Side-chain preferences of a minibinder against elongation factor 1-beta

A phenylalanine on a short loop between two strands was the most distinctive residue of the site examined on elongation factor 1-beta from the TACK group of archaea. The site also included hydrophobic strand residues and a second, partly acidic loop. Variants of an 88-residue helical minibinder were ranked against this target. All effects on binding described here, like the structures behind them, were computed by a model that predicts structure, and none was measured in a laboratory.

Target sequence: MGAILVVYKVFPEDIVEDFEPLKAKIKAILPQASAIEGWGTEDVAFGLKALLVQIRFPEDKMGVVEEFEQALAKIQGVSQAEAFNIRRTSRD

Starting binder sequence: NRLSRDYLQRIRRFRKGIRQAVAYFRKHGLTRQLASAERVERDFNADLAILEGRPSDAAFDRFRKKHMKAFTNLVTKNEADFRAAANQ

Here is the predicted structure of the unmutated complex.
Amino acid sequence: MGAILVVYKVFPEDIVEDFEPLKAKIKAILPQASAIEGWGTEDVAFGLKALLVQIRFPEDKMGVVEEFEQALAKIQGVSQAEAFNIRRTSRD
Amino acid sequence: NRLSRDYLQRIRRFRKGIRQAVAYFRKHGLTRQLASAERVERDFNADLAILEGRPSDAAFDRFRKKHMKAFTNLVTKNEADFRAAANQ
């Protein structure tokens, strides 16, 4: 059974230097059978910074990606979120 | 009611980012992107005047969310254009 790997670029509702509170909120909405594979930050431009997170989703559970994306967009402190990179893998 | 010192400092940071975007797009001749950045700046300043006239925590929160989203959209929607100039 394969997996879906997505990297999200998450933009905060304010200019922040410490992303740990936002990371905690993202961990709290992680769907079952999914895993956070890594974190990063990006200095986008003009003082704007974004949080990067890579998530592995189960391929055989349709709607899990959409459910997570809807929940992510509703997190208090998130201005917007975009899928930056989407891959499928045959490894589970 | 008046805005806290913290809120005023955060507003200044937003304005600085918007002004840097305007300056960048003007310097590099990105006319369509410049027009968009100038609209964002005008809306920011108009809403700031309203906020300063009737300040509250709720009004500041709405102002911050709206204009952070507008600024983020300005940057992300035009990122490919200003990065593409380096790759052409």
């Amino acid at each position: 059974m394969g997996a879906i790997l997505v990297v999200y670029k998450v933009f905060p509702e304010d200019i922040v230097e410490d992303f740990e509170p936002l990371k905690a909120k993202i961990k709290a909405i992680l769907p079952q059978a999914s895993a956070i594979e890594g974190w990063g930050t990006e200095d986008v431009a003009f003082g704007l910074k974004a949080l990067l997170v890579q998530i592995r989703f189960p391929e055989d559970k349709m709607g899990v990606v959409e459910e997570f994306e809807q929940a992510l967009a509703k997190i208090q402190g998130v201005s917007q979120a975009e899928a930056f990179n989407i891959r499928r893998t045959s490894r589970d | 009611n008046r805005l806290s010192r913290d809120y005023l400092q955060r507003i200044r940071r937003f304005r600085k980012g918007i002004r840097q975007a305007v300056a960048y797009f003007r310097k590099h001749g990105l006319t369509r992107q410049l027009a968009s950045a100038e609209r964002v700046e005008r809306d920011f300043n108009a809403d700031l005047a309203i906020l300063e006239g009737r300040p509250s925590d709720a009004a500041f929160d709405r102002f911050r969310k709206k204009h952070m989203k507008a600024f983020t959209n300005l940057v992300t929607k035009n990122e490919a254009d200003f990065r593409a100039a380096a790759n052409q």

In the starting design, that phenylalanine, target F46, lay against binder Q20, A21 and Y24 from helix 1 and F71 and V75 from helix 3. The target's acidic loop, comprising E13, D14 and I15, met binder R10, R13 and F14 from helix 1 and R64, K65 and M68 from helix 3. Further along helix 3, T72 and T76 rested on target F11. Each variant was made from the incumbent, the best design up to that point, and compared with it.

A21K was predicted to impair binding severely. The alanine in helix 1 had sat against target F46, whereas the lysine variant could not be placed on the target with confidence. A long, charged side chain was probably a poor match for a close approach to an aromatic ring.

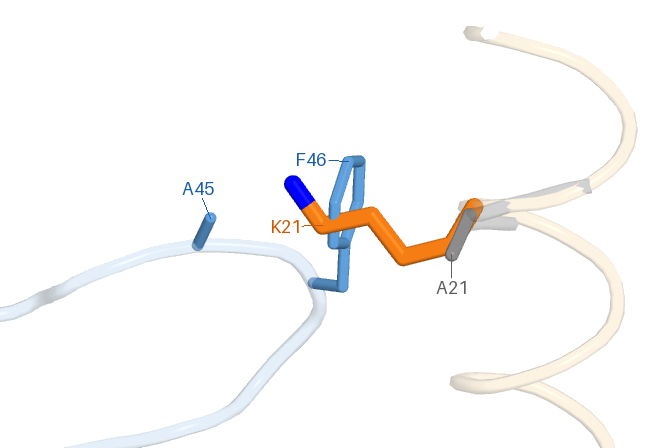
A21K laid onto the earlier design's pose near target A45 and F46, with the old side chain in gray, the new one in orange and target residues in blue. The close-ups each come from a single predicted structure, whose polar contacts are dashed; the text goes by what most predictions agree on, which may be fewer bonds.

For M68H, in helix 3, the predicted effect was negative. Methionine had lain along target E13 and D14, and no reliable arrangement of the complex emerged with histidine. A shorter, rigid, more polar side chain may have been less able to follow the contour of the loop.

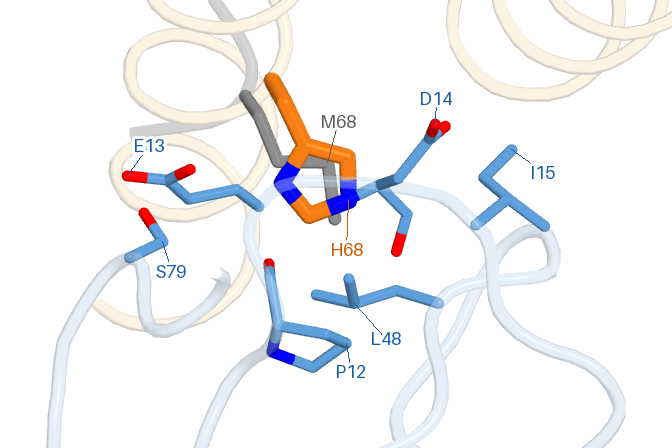
Binder M68H beside the target stretch from P12 to I15, with L48 and S79.

G17N+F71R was predicted to be strongly deleterious. Binder G17 in helix 1 had only grazed target F46, while F71 in helix 3 had pressed against it, and the variant's position on the target was uncertain. Replacing an aromatic partner of F46 with a charged group was a plausible cause, although the asparagine's share could not be separated.

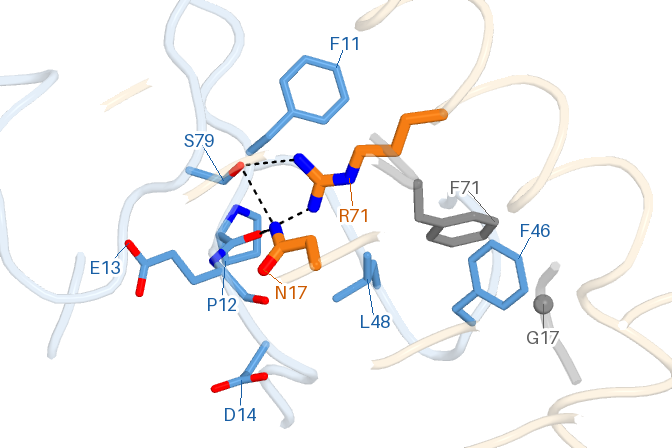
Binder G17N+F71R with target residues including F11, D14, F46 and L48.

The helix 3 mutation R64H was predicted to impair binding. Arginine had made a hydrogen bond to the backbone of target E13 and had both leaned on D14 and formed a salt bridge with it. No dependable model of the complex was obtained with histidine, which perhaps lacked the reach and flexibility to lie along this loop.

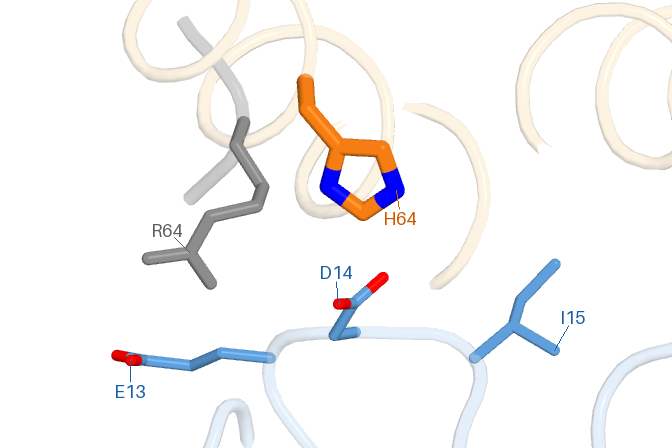
Binder R64H next to target E13, D14 and I15.

G17I+K65H had a negative predicted effect. The glycine had been at the fringe of target F46, and binder K65 in helix 3 had rested on target E13, but the new contacts were too uncertain to assign. Added bulk at position 17, loss of a flexible cation beside the acidic loop, or both could have been responsible.

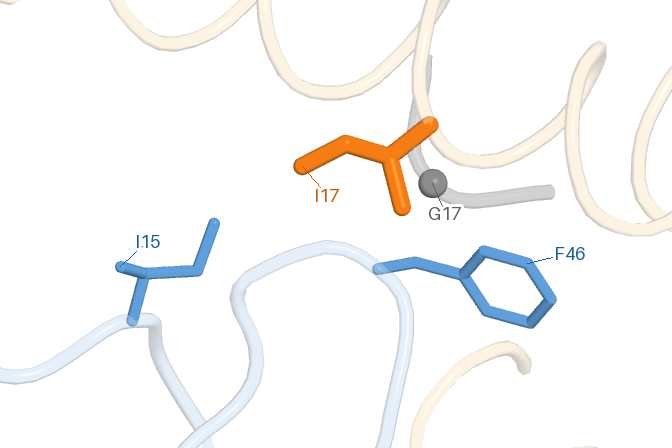
The binder's G17I mutation with target I15 and F46.

Q20V+A21G, at adjacent positions in helix 1, was predicted to be deleterious. Both original residues had bordered target F46, and the variant had no well-defined placement. Shortening them may have removed surface that covered the ring, and valine and glycine generally favor helices less than the residues they replaced. Neither mutation was examined alone.

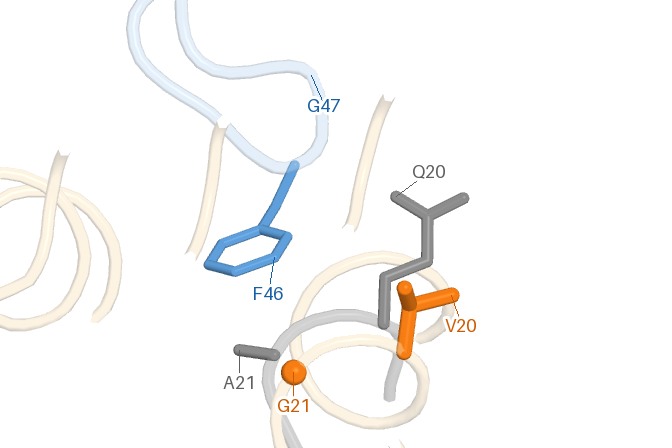
Q20V+A21G laid onto the earlier design's pose, beside target F46 and G47.

With K65Y, the predicted effect on binding was negative. Lysine had contacted target E13, while the tyrosine variant gave no trustworthy geometry. Together with the earlier variant carrying histidine here, this suggested that a flexible, positively charged chain suited the acidic loop better than a ring. The starting design remained the incumbent.

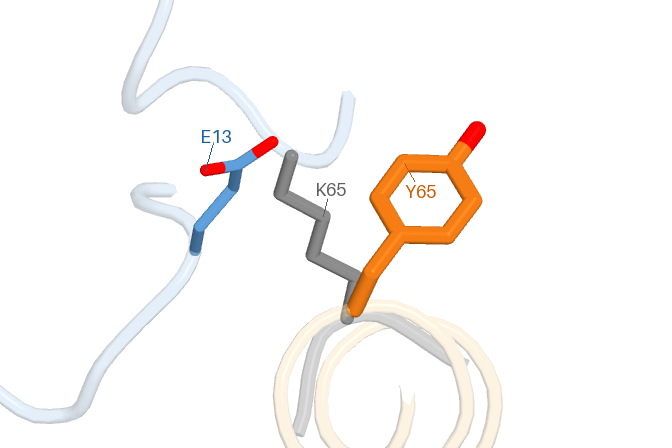
Binder K65Y alongside target E13.

R64M was predicted to be neutral and was not retained. Methionine still lay against target D14 but gave up the salt bridge and the hydrogen bond to the E13 backbone, and binder F71 lost contact with target F46. Since histidine had fared worse, length and flexibility appeared to matter more than charge at position 64.

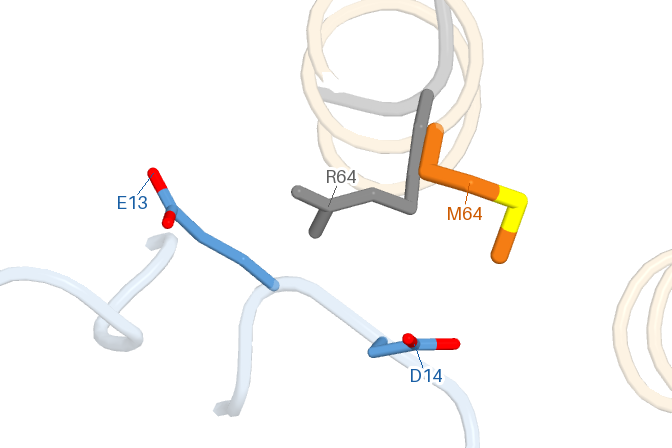
Binder R64M with target E13 and D14.

F14L, in helix 1, was predicted to improve binding, and this variant became the incumbent. Phenylalanine had rested on target D14 and I15, whereas leucine only brushed I15. Elsewhere, binder F71 gained contact with target L48, and binder F82 with target F46. The smaller side chain may have allowed helix 3 to settle more closely on the hydrophobic part of the site.

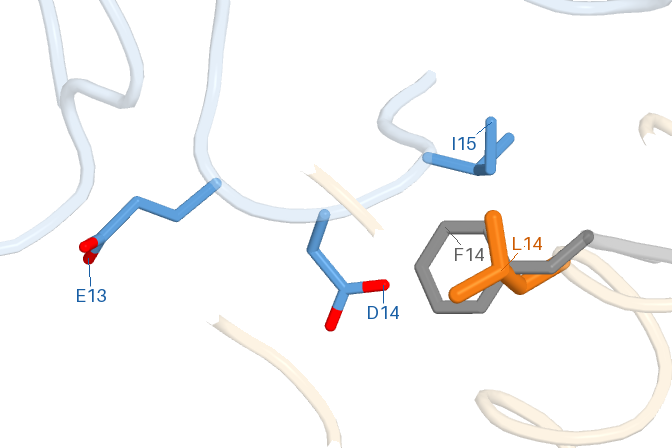
Binder F14L at the target loop of E13, D14 and I15.

R10H+E79Y was predicted to be deleterious relative to the new incumbent. In helix 1, histidine stayed against target D14 but exchanged the salt bridge for a hydrogen bond. In helix 3, tyrosine removed a negative charge close to target E42, yet scarcely reached target V44. Binder R13 gained a hydrogen bond to the target I15 backbone, while binder R64 lost its bond to the E13 backbone and binder F82 parted from F46. The losses apparently outweighed any relief of repulsion, though neither mutation could be blamed individually.

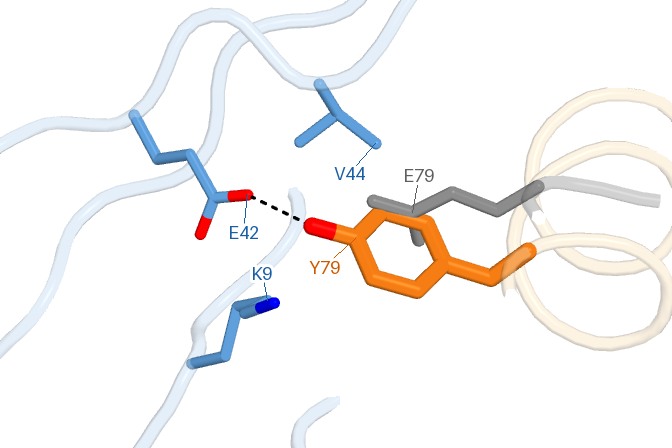
The binder's E79Y mutation near target K9, E42 and V44.

The predicted effect of L14Y+E79D was strongly negative. Leucine had lightly touched target I15 and glutamate had sat near target E42, but the variant could not be positioned reliably. Tyrosine returned aromatic bulk to position 14, and aspartate kept the negative charge on a shorter chain less suited to a helix. Either might have contributed.

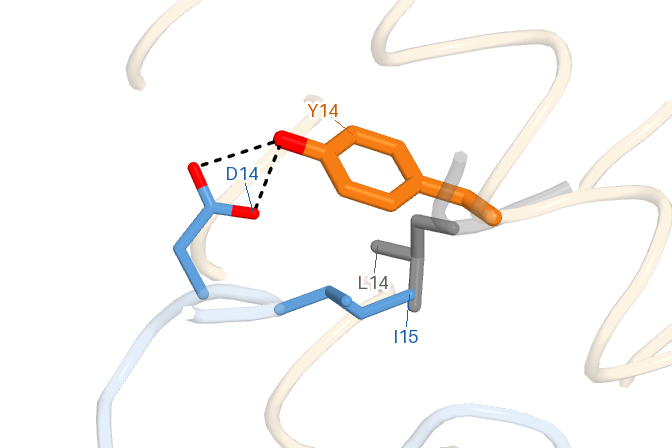
The binder's L14Y mutation beside target D14 and I15.

T72I, in helix 3, was predicted to be beneficial and was carried forward with F14L. Isoleucine preserved the threonine's contacts with target F11 and Q80 and also reached L48. Both side chains branch at the beta carbon, so the gain probably came from presenting a larger, wholly nonpolar group of similar shape to the hydrophobic strand residues.

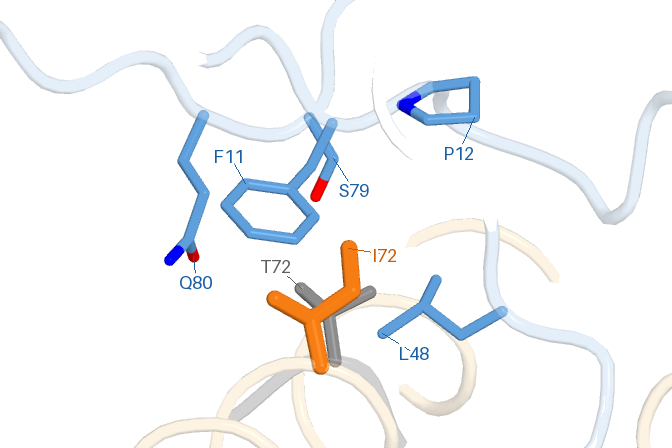
Binder T72I among target F11, P12, L48, S79 and Q80.

A21I+F71L was predicted to impair binding greatly. Isoleucine at position 21 still met target F46. Binder F71, however, had spanned target I15, F46 and L48, and leucine kept only a glancing contact with I15. Binder V75 also lost target F46, and binder F82 lost target A45. Leucine may have been too small to bridge the two loops, or isoleucine may have held the binder away from the ring.

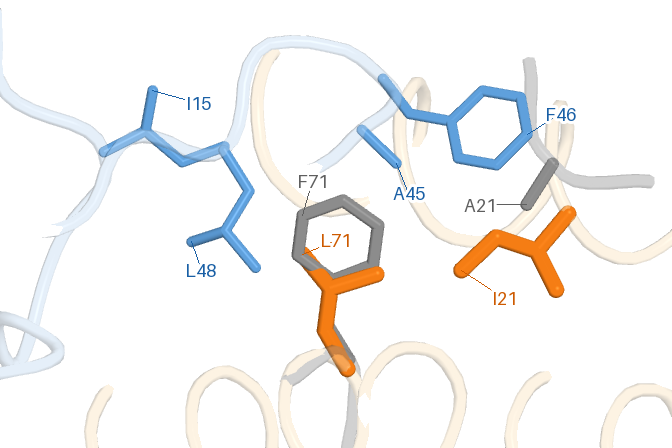
Binder A21I+F71L with target I15, A45, F46 and L48.

L14F, which restored the starting residue, had a negative predicted effect, so leucine was kept. Phenylalanine again lay against target D14 and I15, where leucine had only skimmed I15. The preference for leucine thus held with either threonine or isoleucine at position 72. Direct contact did not explain it, since the residue that touched the target more ranked lower.

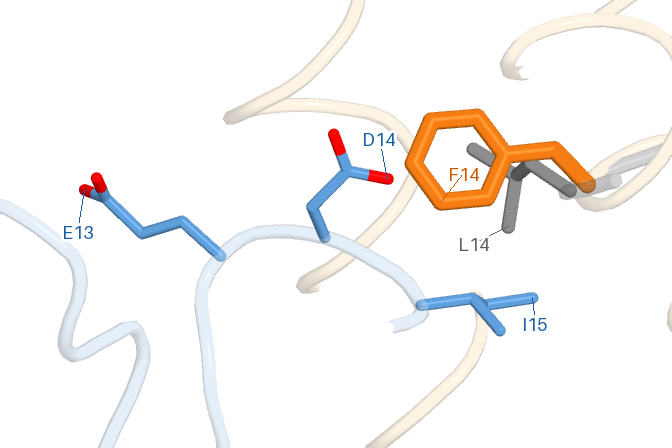
Binder L14F next to target E13, D14 and I15.

Y24F+F82I was predicted to improve binding, and both mutations entered the incumbent. Position 24 in helix 1 remained against target F46 after losing its hydroxyl group. At position 82 in helix 3, isoleucine kept the contact with F46 but not that with target A45. A less polar, better-fitting enclosure for the ring was a reasonable interpretation, although the contacts showed no obvious gain and the benefit could be assigned only to the pair.

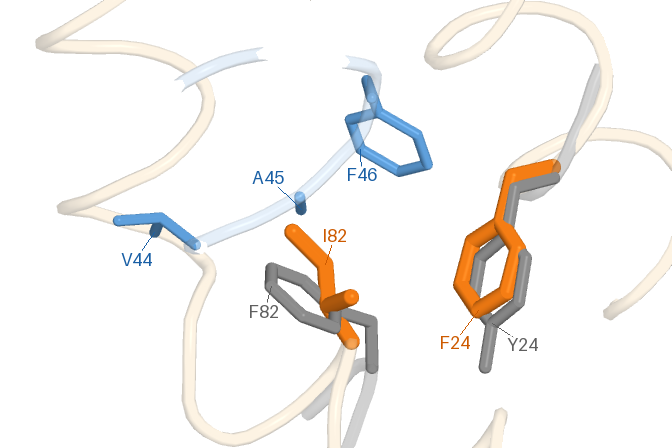
Binder Y24F+F82I near target V44, A45 and F46.

G17I on its own was predicted to be deleterious. Glycine had made marginal contact with target F46, whereas isoleucine leaned on target I15, and binder F71 lost its own contact with I15. The new side chain may therefore have competed with F71 for space. Crowding would also fit the earlier paired variants with asparagine or isoleucine at position 17.

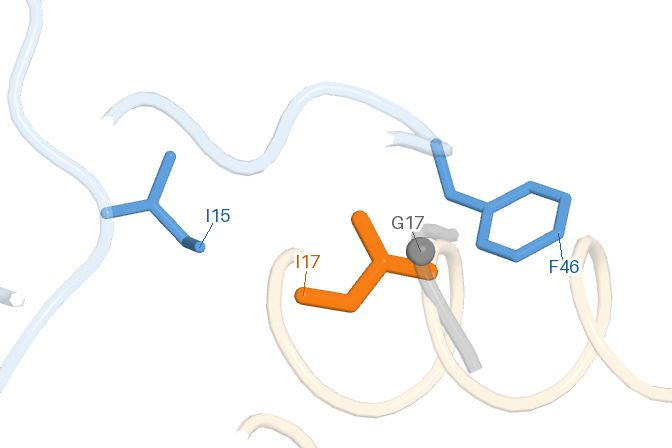
Binder G17I shown with target I15 and F46.

I50V, in helix 2, was predicted to leave binding essentially unchanged, and the incumbent stood. Neither isoleucine nor valine made a persistent contact with the target. Removing one methylene group away from the interface presumably did little to the surface that the binder presented.

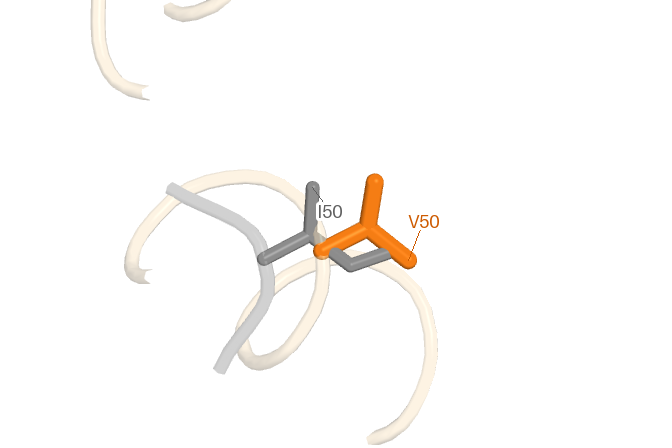
Binder I50V, with no target residue close enough to be drawn.

The best design overall carried F14L+Y24F+T72I+F82I. It ranked far above the starting design in predicted binding, and its interface was modelled with confidence.

Final binder sequence: NRLSRDYLQRIRRLRKGIRQAVAFFRKHGLTRQLASAERVERDFNADLAILEGRPSDAAFDRFRKKHMKAFINLVTKNEADIRAAANQ

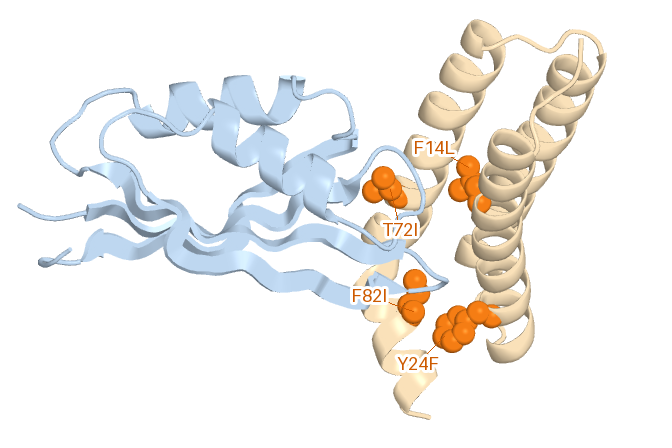
The whole final complex, with the target in pale blue, the binder in pale orange and the side chains that differ from the start as orange spheres.

Taken together, the predictions favored a close, largely nonpolar enclosure of target F46, formed by binder Q20, A21, F24, F71, V75 and I82. Phenylalanine at position 71 linked that ring to target I15 and L48, and isoleucine was preferred to threonine at position 72, over target F11 and L48. Along the acidic loop, the favored binder side chains were long and flexible, as in R10, R13, R64, K65 and M68, with methionine an acceptable substitute at position 64. On helix 1, the predictions favored modest size, with leucine at 14, glycine at 17 and alanine at 21.

The predictions argued against aromatic bulk at binder position 14, a large side chain at 17, lysine at 21, and rings in place of the flexible residues at 64, 65 and 68. Replacing R10 or F71 and putting glycine or isoleucine at 21 were also disfavored, although that evidence came only from paired mutations. Extra contact between helix 1 and target I15 did not in itself improve predicted binding, and the better designs appeared to be those that left helix 3 room to cover the hydrophobic surface of F11, F46 and L48.